# Side-chain preferences of a minibinder for a NarL/FixJ family response regulator

A surface that mixes nonpolar side chains with charges and exposed backbone poses a chemical problem: a binder must cover the hydrophobic groups without leaving polar ones buried and unpaired. The DNA-binding NarL/FixJ family response regulator of Longispora fulva presented such a site to a helical, 79-residue minibinder. All structures and binding effects described here were computed, and none was measured.

Target sequence: MIRVMVVDDHPMWRDGVARDLAAAGYDVVATCGEGRQAVRIAPAVRPQVAVLDLQLPDLSGVDVVRGLVAADPEIRILMLSAVDERQAVLDAVKAGALGYLLKSAHTEEFLAAVRATAAGEAVFSPGLAALILGEYRQIPAGGPQLTDRETEVLRFVAKGLSYRQIAERLVLSHRTVQNHVQNTLTKLQLHNRVELVRYAIENDLYD

Starting binder sequence: SPEEEELEYRIELLIKTFRKLLNVLKANEELSEKDRETVRKNEAKFRAFMENDEMTTEERFKVITQLAAALIVIWLRSQ

Modelled complex:
Amino acid sequence: MIRVMVVDDHPMWRDGVARDLAAAGYDVVATCGEGRQAVRIAPAVRPQVAVLDLQLPDLSGVDVVRGLVAADPEIRILMLSAVDERQAVLDAVKAGALGYLLKSAHTEEFLAAVRATAAGEAVFSPGLAALILGEYRQIPAGGPQLTDRETEVLRFVAKGLSYRQIAERLVLSHRTVQNHVQNTLTKLQLHNRVELVRYAIENDLYD
Amino acid sequence: SPEEEELEYRIELLIKTFRKLLNVLKANEELSEKDRETVRKNEAKFRAFMENDEMTTEERFKVITQLAAALIVIWLRSQ
Repeated sequence: MIRVMVVDDHPMWRDGVARDLAAAGYDVVATCGEGRQAVRIAPAVRPQVAVLDLQLPDLSGVDVVRGLVAADPEIRILMLSAVDERQAVLDAVKAGALGYLLKSAHTEEFLAAVRATAAGEAVFSPGLAALILGEYRQIPAGGPQLTDRETEVLRFVAKGLSYRQIAERLVLSHRTVQNHVQNTLTKLQLHNRVELVRYAIENDLYD
Repeated sequence: SPEEEELEYRIELLIKTFRKLLNVLKANEELSEKDRETVRKNEAKFRAFMENDEMTTEERFKVITQLAAALIVIWLRSQ
């Protein structure tokens, strides 16, 4: 039976959620109206899952996430938000929360979110897509590391230049260009020019 | 429809975001075994997602958002 803690400062909502969780087979080991209380008692009640409101009277939900994770790095946290707290939700995720759900969600959606969180899966409302996309440029391109020269050659290959034309543009021998292409194919585990062009397009190296 | 076209564009960007996250996280030798398993599970789900041609656009948006969210949590915490 999975041990769940509920942290929300609205008594009727908190009690209703606790009843829904108990009826679904969870062990609701604590309900808290304040963030400091939740952090203080977590070592004793040892919740596996915390369902946590972002807005609490005494601490930010982000600070509660930090406190819970510090006490048990394996804890799985589902954040709840009423409206328009996108930066606080992002900060909570950076602090260790696995997911986010709007408090307007129906009971079925809420219970599905708790199940996914308990399984260690991330849960996000579709409204958080913008937050994820906002991080896009911060995420490194990744993949096998091409040299600067290999990258230059790849971009010209993707643009349709022949190896001779590339050699002329870069002031290299035809053989050197072929070596860069071969090294690039080997590093990327690709076999031919068509695959190389597809790779460049899929990874935005083509510009 | 314009609304569906906008959603497809966002799906495309989320797919690109997921691929960037997958590449960075697979290369990160400092991930816990638990995080590595999460990455593997979501890579498998992503492959199934890309091969599934029976989803509506709205279902695709939901699924890809969840896949990207699973990995971005790991990446943000590894910073």

Each variant was built from and compared with the current lead, the best design up to that point. Substitutions always refer to the binder.

## The helix 3 face and its flanks

Lys16Trp/Arg77Ser ranked lower than the starting design, which remained the current lead. In helix 1, Lys16 had only grazed target Tyr136, while Arg77 in helix 3 had rested against target Lys94. The variant could not be placed reliably on the target, leaving the cause unresolved.

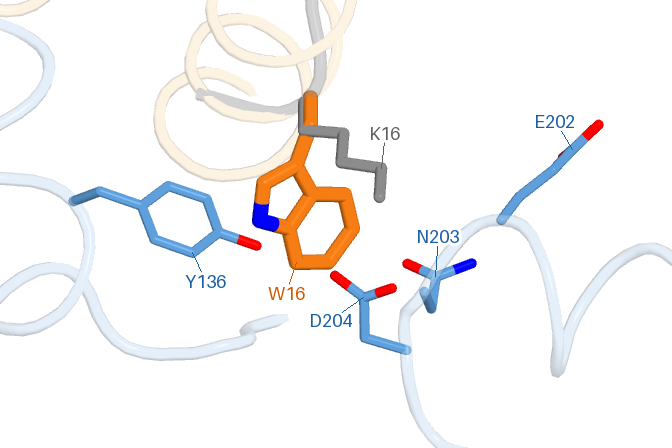
Lys16Trp overlaid on the earlier pose, with the old side chain gray, the new one orange, and target Tyr136, Glu202, Asn203 and Asp204 blue. Only one of the repeated predictions is pictured each time, with dashes for its possible hydrogen bonds; the text counts only contacts that most of the models share.

With Asn42Lys/Ala69Leu, predicted affinity rose, and both substitutions were carried forward. Ala69 had scarcely reached the target, whereas Leu69 packed against target Phe124, Ala129, Ile132 and Leu133, plausibly filling a hydrophobic gap. Neither residue at binder position 42 made a stable contact. The pose also shifted, and this variant did not separate the two contributions.

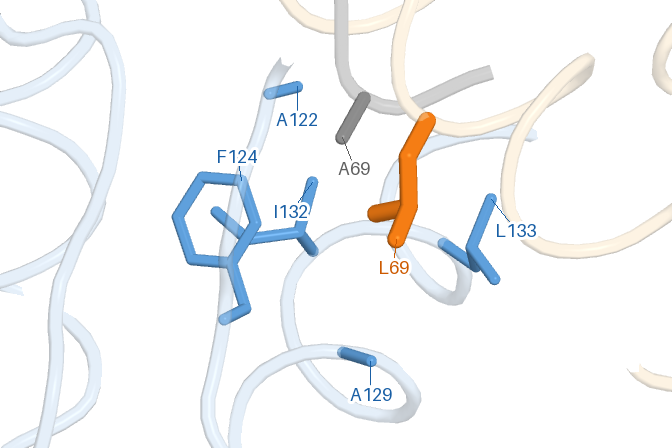
Ala69Leu beside target Ala122, Phe124, Ala129, Ile132 and Leu133.

The predicted effect of Lys20Phe/Lys34Thr/Leu76Tyr was strongly negative. Lys20 had hydrogen-bonded to the backbone of target Tyr136, Lys34 had formed a salt bridge with target Glu74, and Leu76 had lain against target Val93, Lys94, Ile132 and Glu135. No dependable pose emerged, but lost polar bonds and a bulky tyrosine were both possible causes.

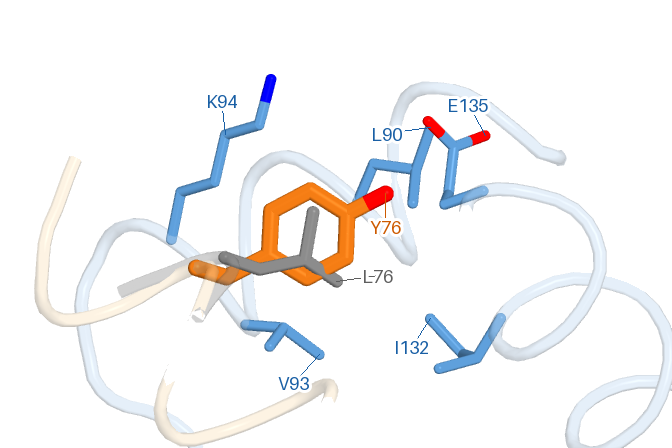
Leu76Tyr overlaid on the earlier pose, near target Leu90, Val93, Lys94, Ile132 and Glu135.

Lys34Arg left predicted affinity essentially unchanged and was not retained. This helix 2 arginine preserved the salt bridge to target Glu74 and added a hydrogen bond to the backbone of target Pro73. Like lysine, it sat near the positive charge of target Arg76.

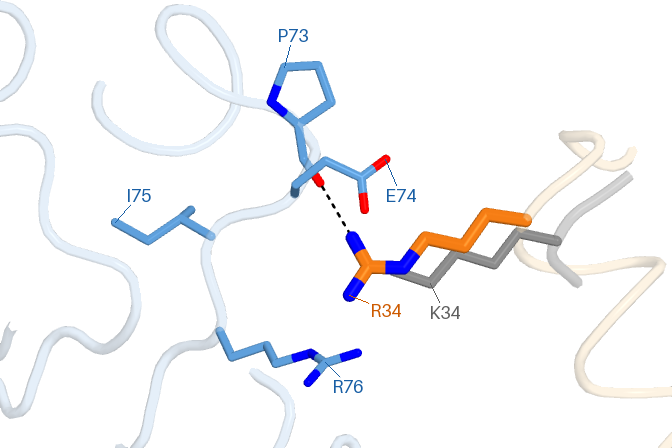
Lys34Arg beside target Pro73, Glu74, Ile75 and Arg76.

With Leu14Ile/Leu76Phe, the modelled interface deteriorated sharply. Ile14 preserved the contact with target Leu133. Phe76 still met target Val93 and Lys94 but lost Ile132 and Glu135, and in the shifted pose binder Leu69 separated from target Phe124. The ring may have fitted poorly, although an effect of Ile14 could not be excluded.

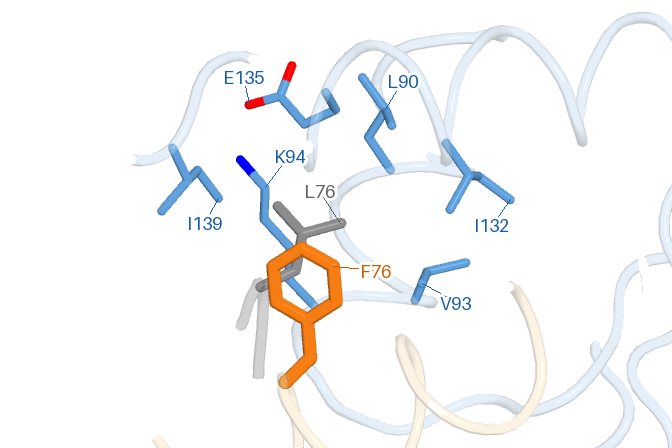
Leu76Phe among target Leu90, Val93, Lys94, Ile132, Glu135 and Ile139.

Leu69Phe alone decreased predicted affinity. The ring kept contact with target Ile132 but exchanged Phe124, Ala129 and Leu133 for Val93, Ala122 and Leu128 as the binder moved. This suggested that the patch was sensitive to shape as well as hydrophobicity.

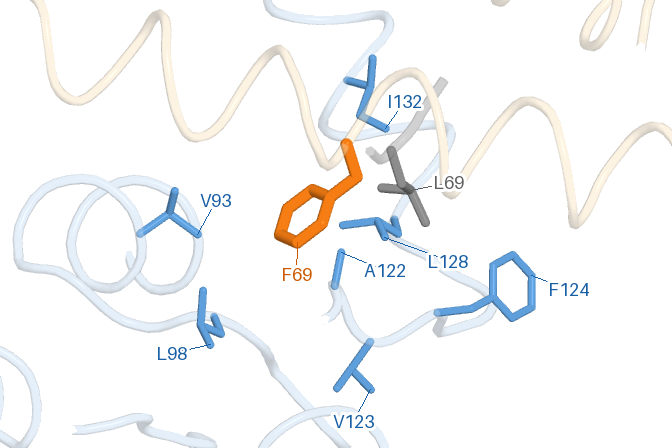
Leu69Phe among target Val93, Ala122, Phe124, Leu128 and Ile132.

## The surface around target Tyr136

Leu14Phe/Lys20Phe/Lys34Arg ranked far lower than the current lead and gave no reliable binding geometry. Leu14 had contacted target Leu133, and Lys20 had donated a hydrogen bond to the target backbone that a phenylalanine side chain cannot supply. Because Lys34Arg alone had been neutral, one or both phenylalanines were the likelier cause.

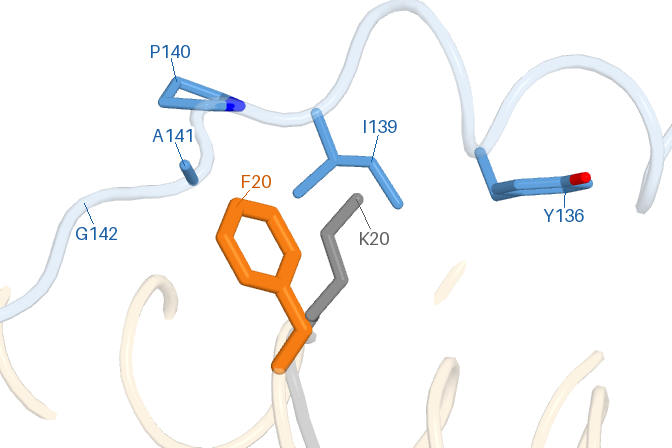
Lys20Phe overlaid on the earlier pose, near target Tyr136, Ile139, Pro140, Ala141 and Gly142.

Ile72Met increased predicted affinity and became the current lead. Methionine kept the contacts of isoleucine with target Ile132, Leu133, Glu135 and Tyr136, and also reached Ile139. Its longer, flexible side chain probably followed this surface more closely.

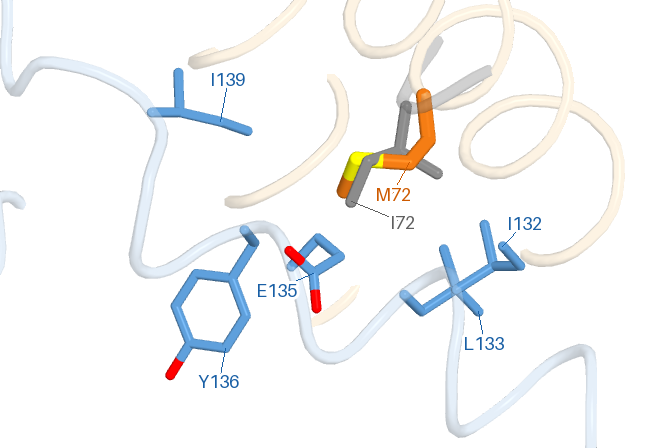
Ile72Met against target Ile132, Leu133, Glu135, Tyr136 and Ile139.

Thr17Ile/Leu21Ala/Arg77Asn improved the modelled interface and was adopted. Thr17 had packed against target Tyr136, and the nonpolar Ile17 reached Leu133 as well. Asn77 replaced the glancing contacts of arginine with a hydrogen bond to the backbone of target Lys94. Together these gains apparently outweighed the reduced contact of Ala21 with target Ile139 and the separation of binder Met72 from target Ile132.

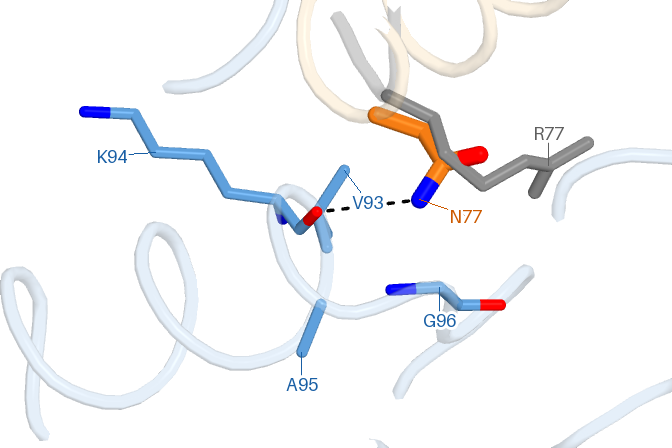
Arg77Asn beside target Val93, Lys94, Ala95 and Gly96.

For Leu13Tyr/Leu14Asn/Arg19Gln/Met72Gln, predicted affinity fell steeply. Tyr13 gained packing against target Tyr136, but Asn14 hardly reached target Leu133, and Gln19 lost the salt bridge to target Glu202. Gln72 hydrogen-bonded to the backbone of target Ile132 while giving up Leu133, Glu135 and Ile139. Reduced hydrophobic coverage was a plausible cause, though no substitution was isolated.

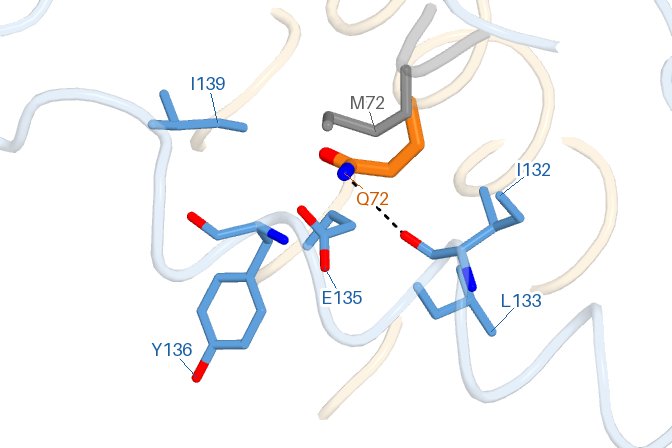
Met72Gln beside target Ile132, Leu133, Glu135, Tyr136 and Ile139.

## The polar rim and the patch around target Phe124

Leu14Asn/Asn23Arg/Lys34Arg/Thr65Lys had a positive predicted effect and became the current lead. Where Asn23 had made only marginal contacts, Arg23 hydrogen-bonded to the backbone of target Pro140. Arg34 added a backbone hydrogen bond and a salt bridge with target Glu74. Lys65 packed against target Leu133, which threonine had merely brushed, perhaps compensating as Asn14 withdrew from it. Binder Lys16 also gained contact with target Tyr136 and Glu202, while binder Asn77 lost its bond to target Lys94. The benefit could be assigned only to the combination.

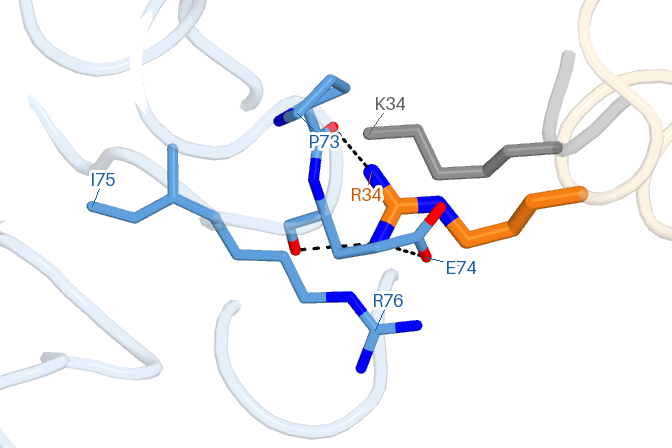
Lys34Arg near target Pro73, Glu74, Ile75 and Arg76.

Leu69Met/Leu76Phe ranked far lower. Leu69 had covered the patch around target Phe124, and Leu76 had spanned target Val93, Lys94, Ile132 and Glu135. Without a trustworthy pose the new contacts were unknown, but the result echoed the earlier variant containing Phe76.

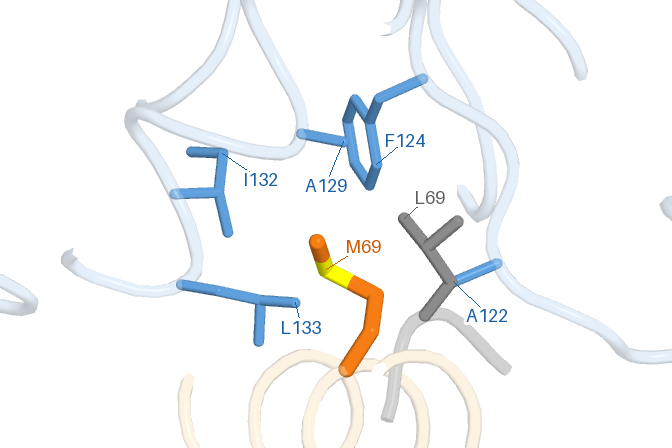
Leu69Met with target Ala122, Phe124, Ala129, Ile132 and Leu133.

The single reversion Leu69Ala greatly decreased predicted affinity, and the binder no longer adopted a well-defined pose. A methyl group was presumably too small to replace the packing of leucine against target Phe124, Ala129, Ile132 and Leu133. This supported a major role for Leu69 in the earlier gain from Asn42Lys/Ala69Leu.

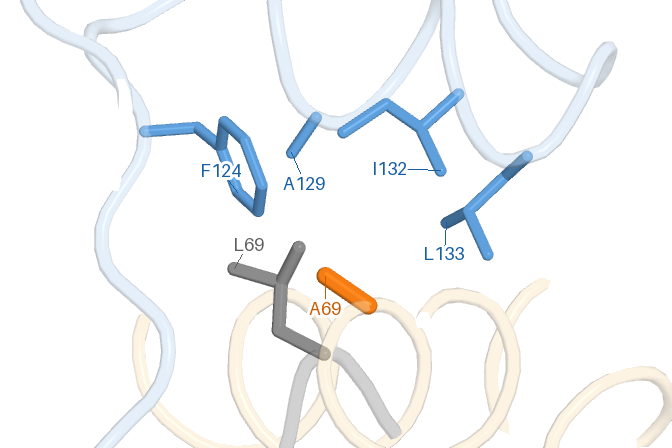
Leu69Ala with target Phe124, Ala129, Ile132 and Leu133.

With Lys16Asn/Lys20Ala/Leu69Glu, the modelled interface deteriorated severely. Lys16 had lain against target Tyr136 and Glu202, and Lys20 had bonded to the backbone of target Tyr136 and Ile139. A carboxylate in the nonpolar site of Leu69 was probably costly, but the pose was uncertain and the loss of either lysine could also have mattered.

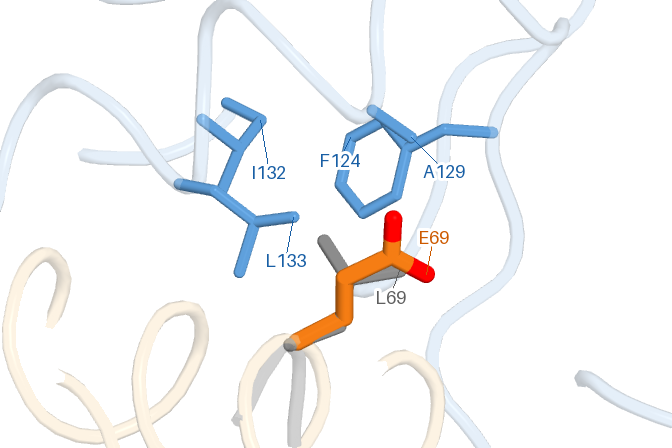
Leu69Glu overlaid on the earlier pose, near target Phe124, Ala129, Ile132 and Leu133.

For Ile17Leu/Lys42Asn, predicted affinity fell. Leu17 contacted target Leu133 and Tyr136 as isoleucine had, but binder Leu13 and Lys16 lost their packing against Tyr136. Asn42 gave up a salt bridge that Lys42 had by then formed with target Glu121. Either altered helix 1 packing or the missing charge pair could have explained the decline.

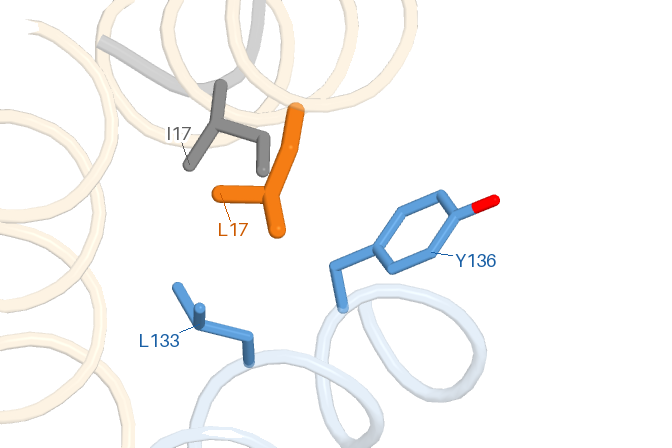
Ile17Leu against target Leu133 and Tyr136.

## The interface as a whole

The best design was Leu14Asn/Thr17Ile/Leu21Ala/Asn23Arg/Lys34Arg/Asn42Lys/Thr65Lys/Ala69Leu/Ile72Met/Arg77Asn. It ranked far higher than the starting design, and its interface was predicted with confidence.

Final binder sequence: SPEEEELEYRIELNIKIFRKALRVLKANEELSERDRETVRKKEAKFRAFMENDEMTTEERFKVIKQLALALMVIWLNSQ

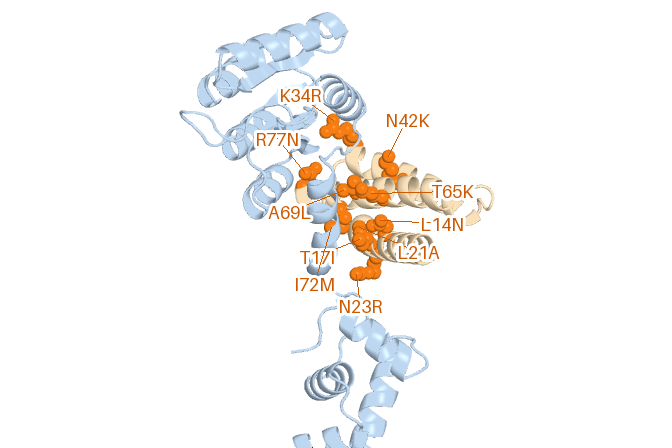
The final complex, with the target pale blue, the binder pale orange, and side chains that differ from the start as orange spheres.

The predictions favored a closely fitted, nonaromatic hydrophobic core on binder helix 3. The clearest evidence, from single substitutions, supported leucine at position 69 against target Phe124, Ala129, Ile132 and Leu133, and methionine at position 72 reaching toward target Ile139. Binder Val73, Trp75 and Leu76 extended this surface, and Ile17 covered target Leu133 and Tyr136 from helix 1.

Around that core, the favored design placed polar side chains within reach of partners. Binder Lys20, Arg23, Gln66 and Asn77 hydrogen-bonded to the target backbone, while Arg34 and Lys42 paired with target Glu74 and Glu121, respectively. Their individual benefits were not established.

The predictions disfavored both alanine and phenylalanine at binder position 69. Less directly, because these changes came in combinations, they also argued against a charge at 69, glutamine at 72, an aromatic ring at 76 and the loss of Lys20.